# A helix and a paired strand against a bacterial ACT domain-containing protein

The target, a bacterial ACT domain-containing protein, has the sequence: MIIKQISVFVENKAGRLADITAVLGRAGIDIRFLSIADTSDFGILRMLVNRPEEAVQVLKEAGLTAKITDVIGVRMSDVPGTFAGVAKIMADVNISIDYMYAFISRKTNEAFLIMRIEEIETGMEALKAHGVALLPSEELYDL

The starting design, a 66-residue minibinder, is: GRFTSSVYDLDGMSNEEIVEFLVKVFSDIIKKIREDDDDDDDYIVNFDVEKDDNGNKVLHVNVIEN

The predicted pose of the binder on its target:
């Protein structure tokens, strides 16, 4: 299903991460996954949280530049194989991938791929048609 | 946590060539993760496609060990 990612744009990633975790912690919002993307000018903190709309609101109230971005989650049972299959499917249907990040846990043997793509509904239907296991949103939102 | 950052020039590559390159990079990262790590570690592998100051496509790859 479509997952609501939080994107926070920061110029001081270390200091801002501490601010963000404090703000979300006081609001009782749980960070399920966190990824850091660098650019030449600034960083982007990408988060999957249990209450995304509330998270965006409290971060904005704290003076941070934050937004919700719709993404697709994919469960990877065969990590190299699933990644290659997803990339091939997106190329075959001519859908551009803006970015991807994978969470790989050696501790739990779980792996997930998160993608920001154009034409998100078309991309989701192509993945389903090829039997790709989509990450259901309730695994992120339920405690 | 350890952090690795790599930047690759994608200029002139077809979509098929980009896919093959992404798959190779990811496979190499997974191989490293499986060979040289504590069982307690979690990893985040990030792929961002951006344009540089000259308009060329650039792939940023970040590997973060927690």
């Amino acid at each position: 299903m479509i997952i609501k990612q939080i994107s926070v744009f920061v110029e001081n990633k270390a200091g801002r991460l501490a601010d963000i975790t404090a703000v979300l912690g006081r609001a009782g919002i749980d960070i399920r996954f966190l990824s850091i993307a660098d650019t030449s000018d600034f960083g982007i903190l990408r988060m999957l949280v249990n209450r995304p709309e509330e998270a965006v609101q409290v971060l904005k109230e704290a003076g941070l530049t934050a937004k919700i971005t719709d993404v697709i989650g994919v469960r990877m049972s065969d990590v190299p194989g699933t990644f290659a299959g997803v990339a091939k499917i997106m190329a075959d249907v001519n859908i551009s991938i803006d970015y991807m990040y994978a969470f790989i846990s050696r501790k739990t043997n779980e792996a997930f791929l998160i993608m920001r793509i154009e034409e998100i509904e078309t991309g989701m239907e192509a993945l389903k048609a090829h039997g790709v296991a989509l990450l259901p949103s309730e695994e992120l939102y339920d405690l | 946590g350890r952090f690795t950052s790599s930047v690759y020039d994608l200029d002139g590559m077809s979509n098929e060539e980009i896919v093959e390159f992404l798959v190779k990079v990811f496979s190499d990262i997974i191989k490293k993760i499986r060979e040289d790590d504590d069982d307690d570690d979690d990893y985040i592998v990030n792929f961002d496609v951006e344009k540089d100051d000259n308009g060329n496509k650039v792939l940023h790859v970040n590997v973060i060990e927690n």

The site combines an exposed strand of the target with an adjacent helical surface. The binder's second strand pairs with target M100, A102 and I104 through backbone hydrogen bonds, while its helix lies across target V79, P80, F83, A84 and A87. An acidic binder loop meets target R106. All structures and outcomes here are model predictions, and experiments might show otherwise.

## The flanks and centre of the site

The first mutant carries E50M, on the binder's second strand, where the glutamate only grazes target D38 and T39. Relative to the starting design, predicted affinity is neither raised nor lowered. The methionine rests on target T39, while binder F26 loses touch with target I104. The change is not kept.

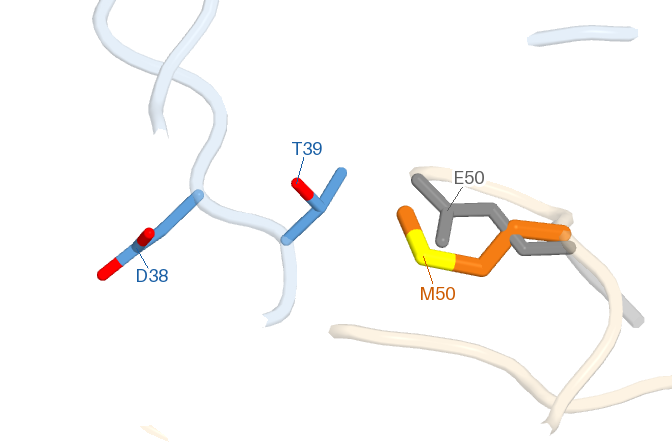
Binder change E50M beside target D38 and T39, with the old side chain gray, the new one orange and the target's residues blue. The close-ups each come from a single predicted structure, whose polar contacts are dashed; the text goes by what most predictions agree on, which may be fewer bonds.

F26A alters a binder helix residue that sits among target M76, V79, F83, A102 and I104. What it produces is far weaker predicted binding. No reliable bound structure emerges, probably because a methyl group cannot fill the hydrophobic pocket that the ring occupied.

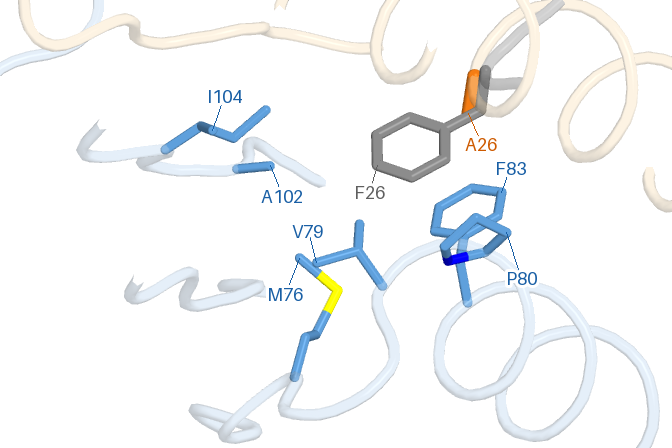
F26A among target M76, V79, P80, F83, A102 and I104.

The next mutant pairs V23I, where the helix touches target A84, with I44V, where the strand touches target F103. With these changes, the binder is expected to bind more tightly. Binder I23 now reaches target K88 as well, as does binder V19, and V44 lies against target S35 and F103. Broader nonpolar contact may explain the gain, though neither change is tested alone. This mutant becomes the current lead.

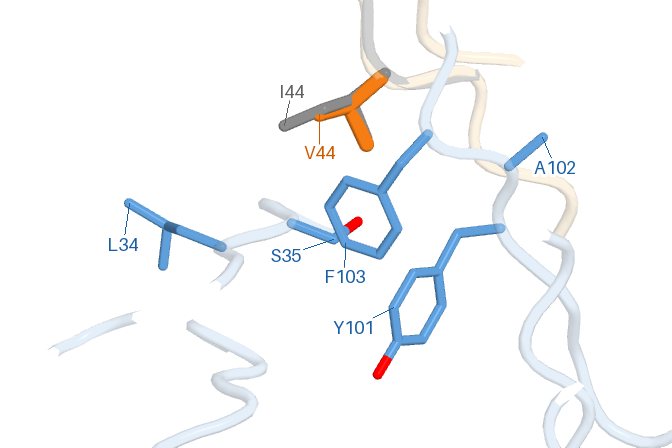
I44V near target L34, S35, Y101, A102 and F103.

## The paired strand and its neighbours

Consider E20Q, R34I and F47T. In the binder helix, E20 lies at the fringe of target K88, and R34 brushes target V79, P80 and R106. On the strand, F47 contacts target F83 and M100 and pairs with the M100 backbone. Relative to the current lead, predicted affinity is sharply lowered, and the binder's placement becomes uncertain. Losing the large hydrophobic side chain at 47 is a plausible cause, but two charges disappear with it.

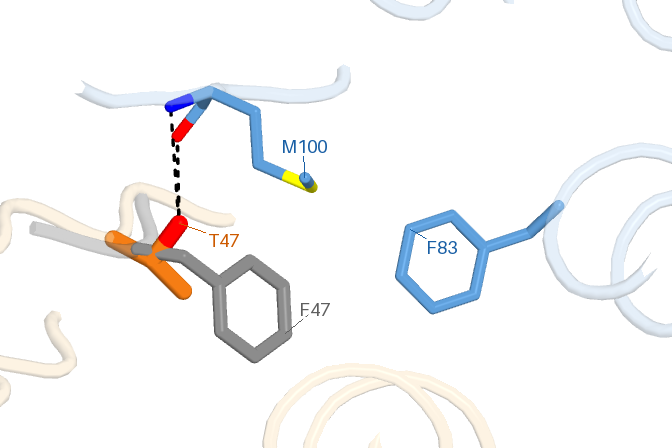
F47T beside target F83 and M100.

V45L and F47Y alter the binder residues whose backbones pair with target A102 and M100. What they produce is much weaker modelled binding. The pairing survives and L45 reaches target I104, but Y47 no longer rests on target F83. A hydroxyl may be costly in this nonpolar spot, although the leucine could also be responsible.

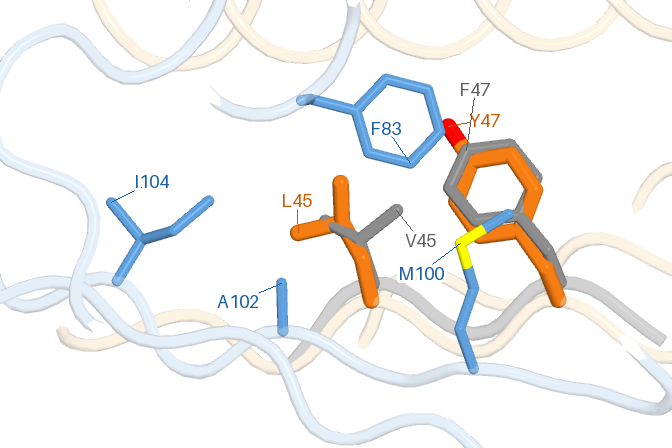
V45L and F47Y with target F83, M100, A102 and I104.

F26Y changes the binder's ring in the pocket by target F83, and V45A accompanies it at the residue paired with target A102. With both, the binder is expected to bind far less tightly. No dependable complex is obtained. A buried hydroxyl and alanine's poor strand propensity are both possible explanations.

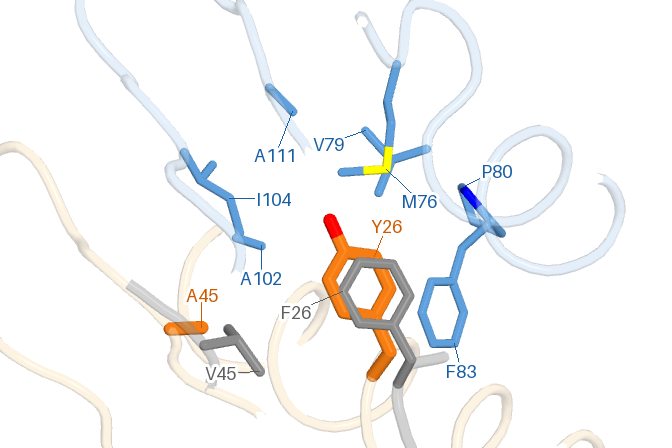
F26Y and V45A with target M76, V79, P80, F83, A102, I104 and A111.

Consider N46M and V49R on the binder strand. N46 hydrogen-bonds to target S35 and leans on target Y101, while V49 scarcely meets target D98. Predicted affinity is about level with the current lead. Binder M46 lies across target S35, I36 and Y101, and R49 forms a backbone hydrogen bond with target D98. These contacts may simply offset the lost bond, and neither change is retained.

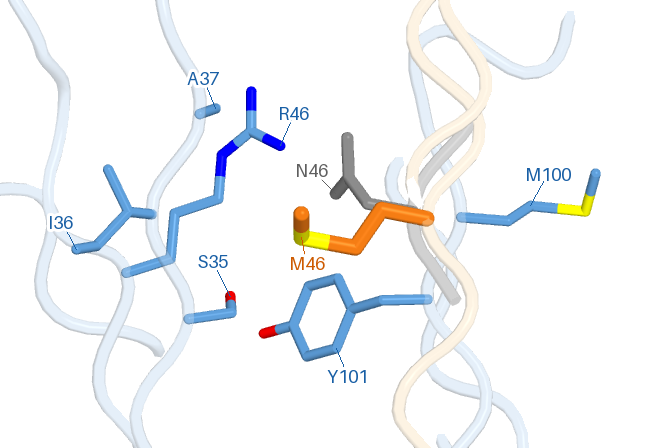
N46M near target S35, I36, A37, R46, M100 and Y101.

F3I, F47N and D48E come together. Binder F3, on the first strand, has no stable target contact, F47 rests on target F83 and M100, and D48 forms a salt bridge with target R46. What this combination produces is far weaker predicted binding, without a trustworthy bound arrangement. A polar amide at 47 probably suits its hydrophobic surroundings poorly, but the other changes cannot be excluded.

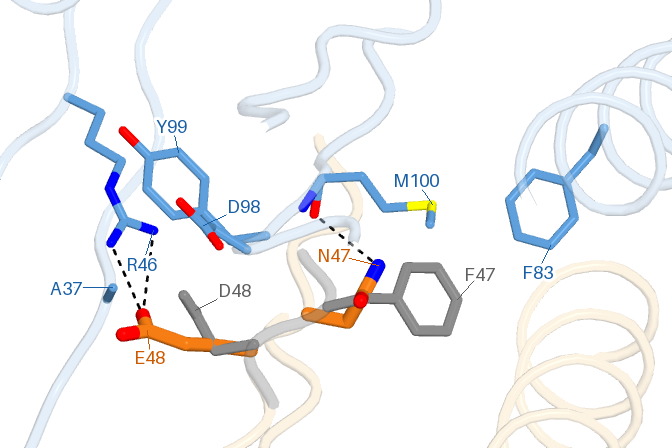
D48E and F47N with target A37, R46, F83, D98, Y99 and M100.

## The helix and the loop

L22M changes a binder helix residue in only marginal contact with target F83 and M100. With it, the binder is expected to bind more tightly. The methionine's own contact remains marginal, so it does not directly explain the gain. Elsewhere, binder V49 pairs with target D98, H60 bonds to the target D38 backbone, and N46 trades target S35 for A37, while F47 loses side-chain contact with target M100. The flexible methionine may let the binder settle differently, and this mutant becomes the current lead.

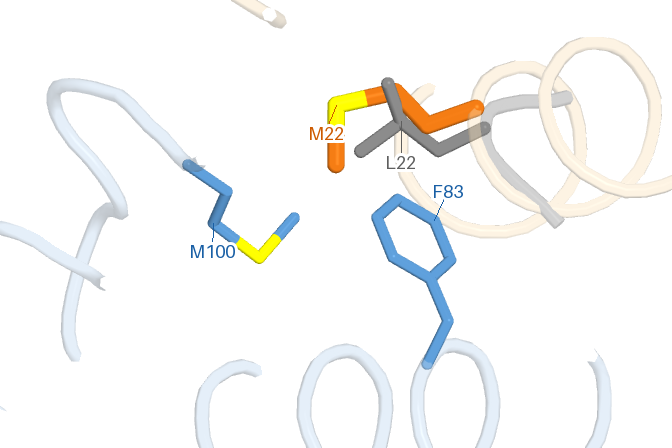
L22M beside target F83 and M100.

Consider I30A and Y43W. Binder I30 covers target V79 and P80, while Y43 pairs with target I104 and leans on target R106. Predicted affinity is essentially unchanged. The alanine hardly reaches its neighbours, and the tryptophan keeps only the backbone pairing. New contacts, including binder I33 with target I104, may compensate. Neither change is carried forward.

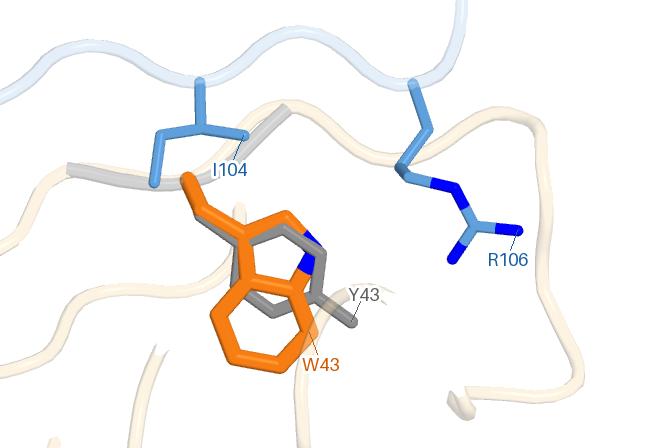
Y43W beside target I104 and R106.

The next mutant combines F26L, I33L and D41E. Binder F26 now contacts target V79, P80, F83 and A102, while I33 in the helix and D41 in the loop make backbone hydrogen bonds with target R106. What the changes produce is much weaker computed binding. Binder L26 retains only target F83 and A102, and both bonds to R106 disappear. An underfilled pocket, a loosened loop, or both could account for this.

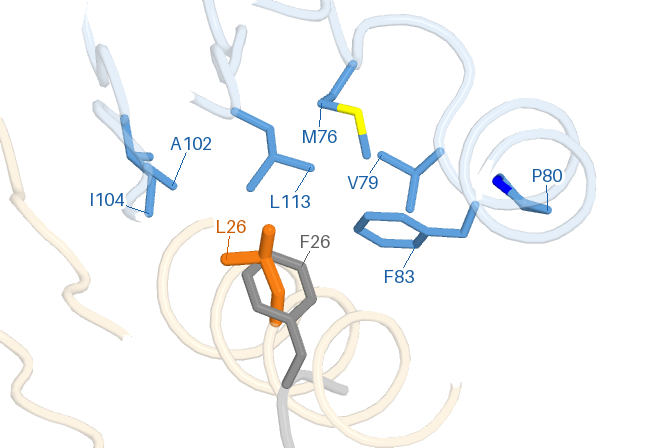
F26L among target M76, V79, P80, F83, A102, I104 and L113.

I23L alters the binder residue resting on target A84 and K88. With this isomer, the binder is expected to bind far less tightly. The leucine contacts target F83 and A84, and both it and binder V19 lose target K88. Since valine and isoleucine both serve here, branching close to the backbone probably fits this spot better.

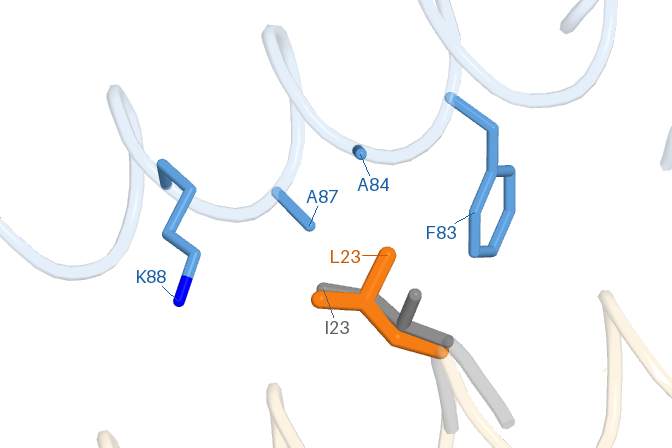
I23L with target F83, A84, A87 and K88.

## Where strand and helix meet

Consider V45I, F47M and N62Q. Binder V45 pairs with target A102, F47 pairs with target M100 and touches F83, and N62, on the third strand, bonds to the target D38 backbone. Predicted affinity is neither raised nor lowered. The strand pairing holds, I45 reaches target I104, and M47 rests on target M100, but Q62 loses its bond. Position 47 apparently tolerates another sizeable nonpolar residue, at least in this company. The current lead stays.

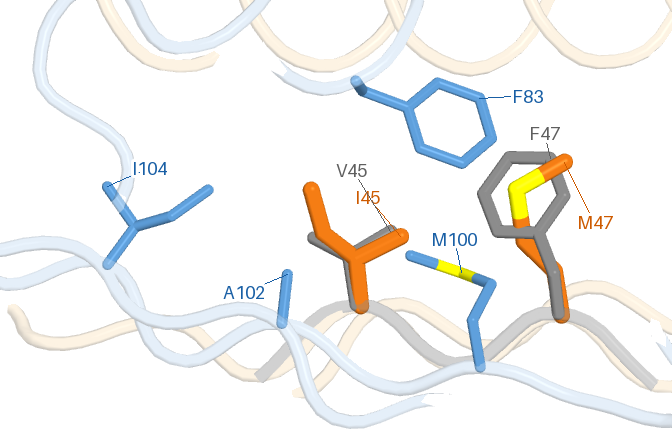
F47M and V45I with target F83, M100, A102 and I104.

V45I is then tested alone, at the binder residue paired with target A102. What it produces is practically unaltered modelled binding. The backbone bond persists, and the helix adds contacts with target M100, A87 and P80, to no net benefit. Isoleucine seems an equivalent strand residue to valine, and the change is not adopted here.

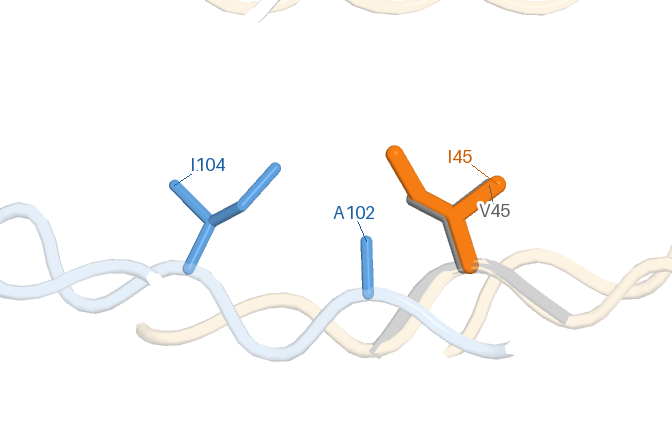
V45I beside target A102 and I104.

V44D and F47Y replace binder residues that touch target S35 and F103, and target F83, respectively. With these changes, the binder is expected to bind much less tightly. Its position on the target is no longer well defined. A charge against target F103 and a hydroxyl near target F83 could each be unfavourable.

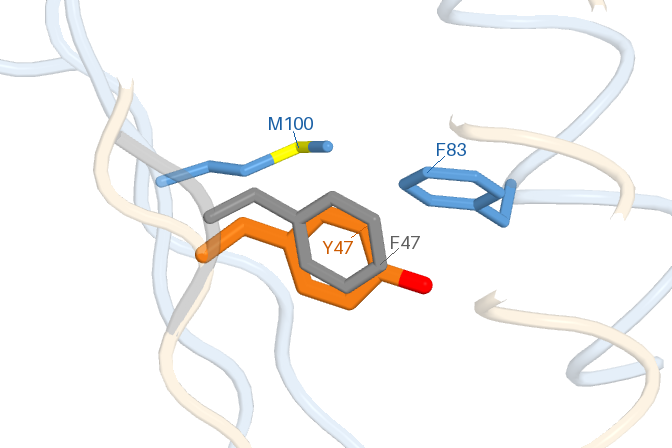
F47Y beside target F83 and M100.

Consider F26A, V44I and E50M. Binder F26 fills the pocket by target F83, V44 touches target S35 and F103, and E50 now contacts target T39 and hydrogen-bonds to S40. Predicted affinity is greatly lowered. Binder A26 keeps only target F83, I44 retains the valine's partners, and M50 loses the hydrogen bonding. F26A is the likeliest cause, given its earlier effect alone.

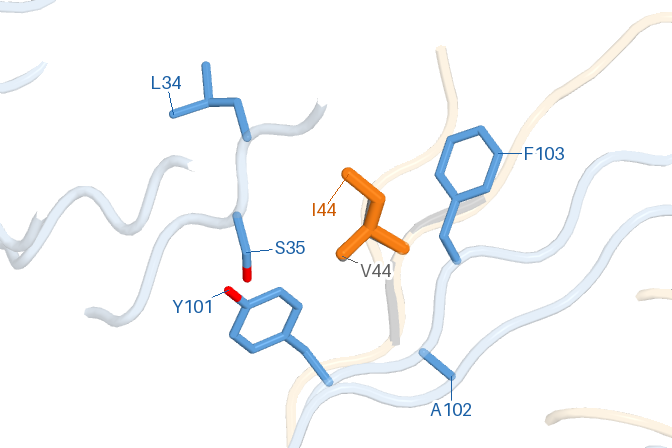
V44I near target L34, S35, Y101, A102 and F103.

I30Y, V45I and N56K are introduced together. Binder I30 lies on target V79 and P80, V45 pairs with target A102, and N56, on the third strand, has no lasting target contact. What they produce is tighter predicted binding. Binder Y30 keeps both neighbours and, like I45, reaches target I104, while K56 stays clear of the target. Binder D39 also regains a salt bridge with target R106. Since V45I alone was neutral, the broad tyrosine ring is a plausible contributor, though it is not isolated. This mutant becomes the current lead.

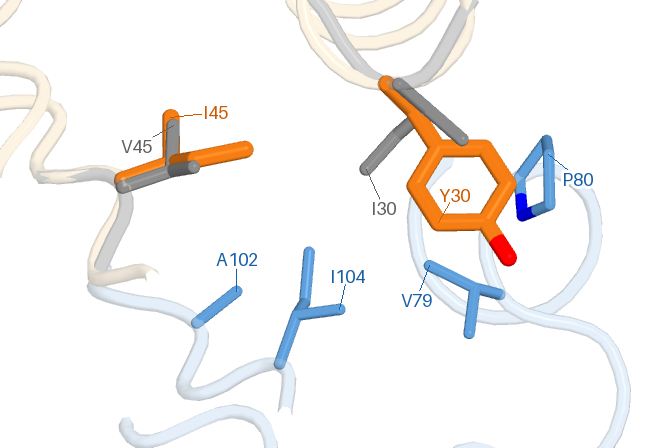
I30Y and V45I with target V79, P80, A102 and I104.

## The interface as a whole

That last mutant is the best overall. It carries L22M, V23I, I30Y, I44V, V45I and N56K, and is predicted to bind far more tightly than the starting design, with a confidently modelled interface.

Its sequence is: GRFTSSVYDLDGMSNEEIVEFMIKVFSDIYKKIREDDDDDDDYVINFDVEKDDNGKKVLHVNVIEN

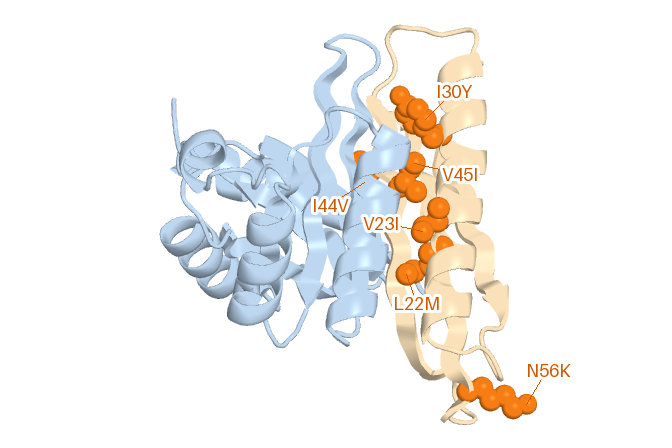
The final complex, with the target pale blue, the binder pale orange and side chains that differ from the start as orange spheres.

The predictions favor a binder strand paired with target D98, M100, A102 and I104, beside a helix that covers the hydrophobic surface around target F83. Binder position 26 is best served by phenylalanine, 23 by a beta-branched residue such as isoleucine, and 22 by methionine over leucine. Position 47 appears to need a large nonpolar side chain, with valine or isoleucine at 44 and 45. Tyrosine at 30 suits the surface formed by target V79, P80 and I104, although a large residue there is not essential.

At the edges, the favored design places binder E20, D39 and D48 against target K88, R106 and R46, respectively, though their separate contributions are untested. The predictions argue most clearly against alanine at binder position 26 and leucine at 23. Less certainly, because the changes came in combination, they disfavor leucine or tyrosine at 26, polar groups at 44 or 47, and disturbing the backbone bonds to target R106.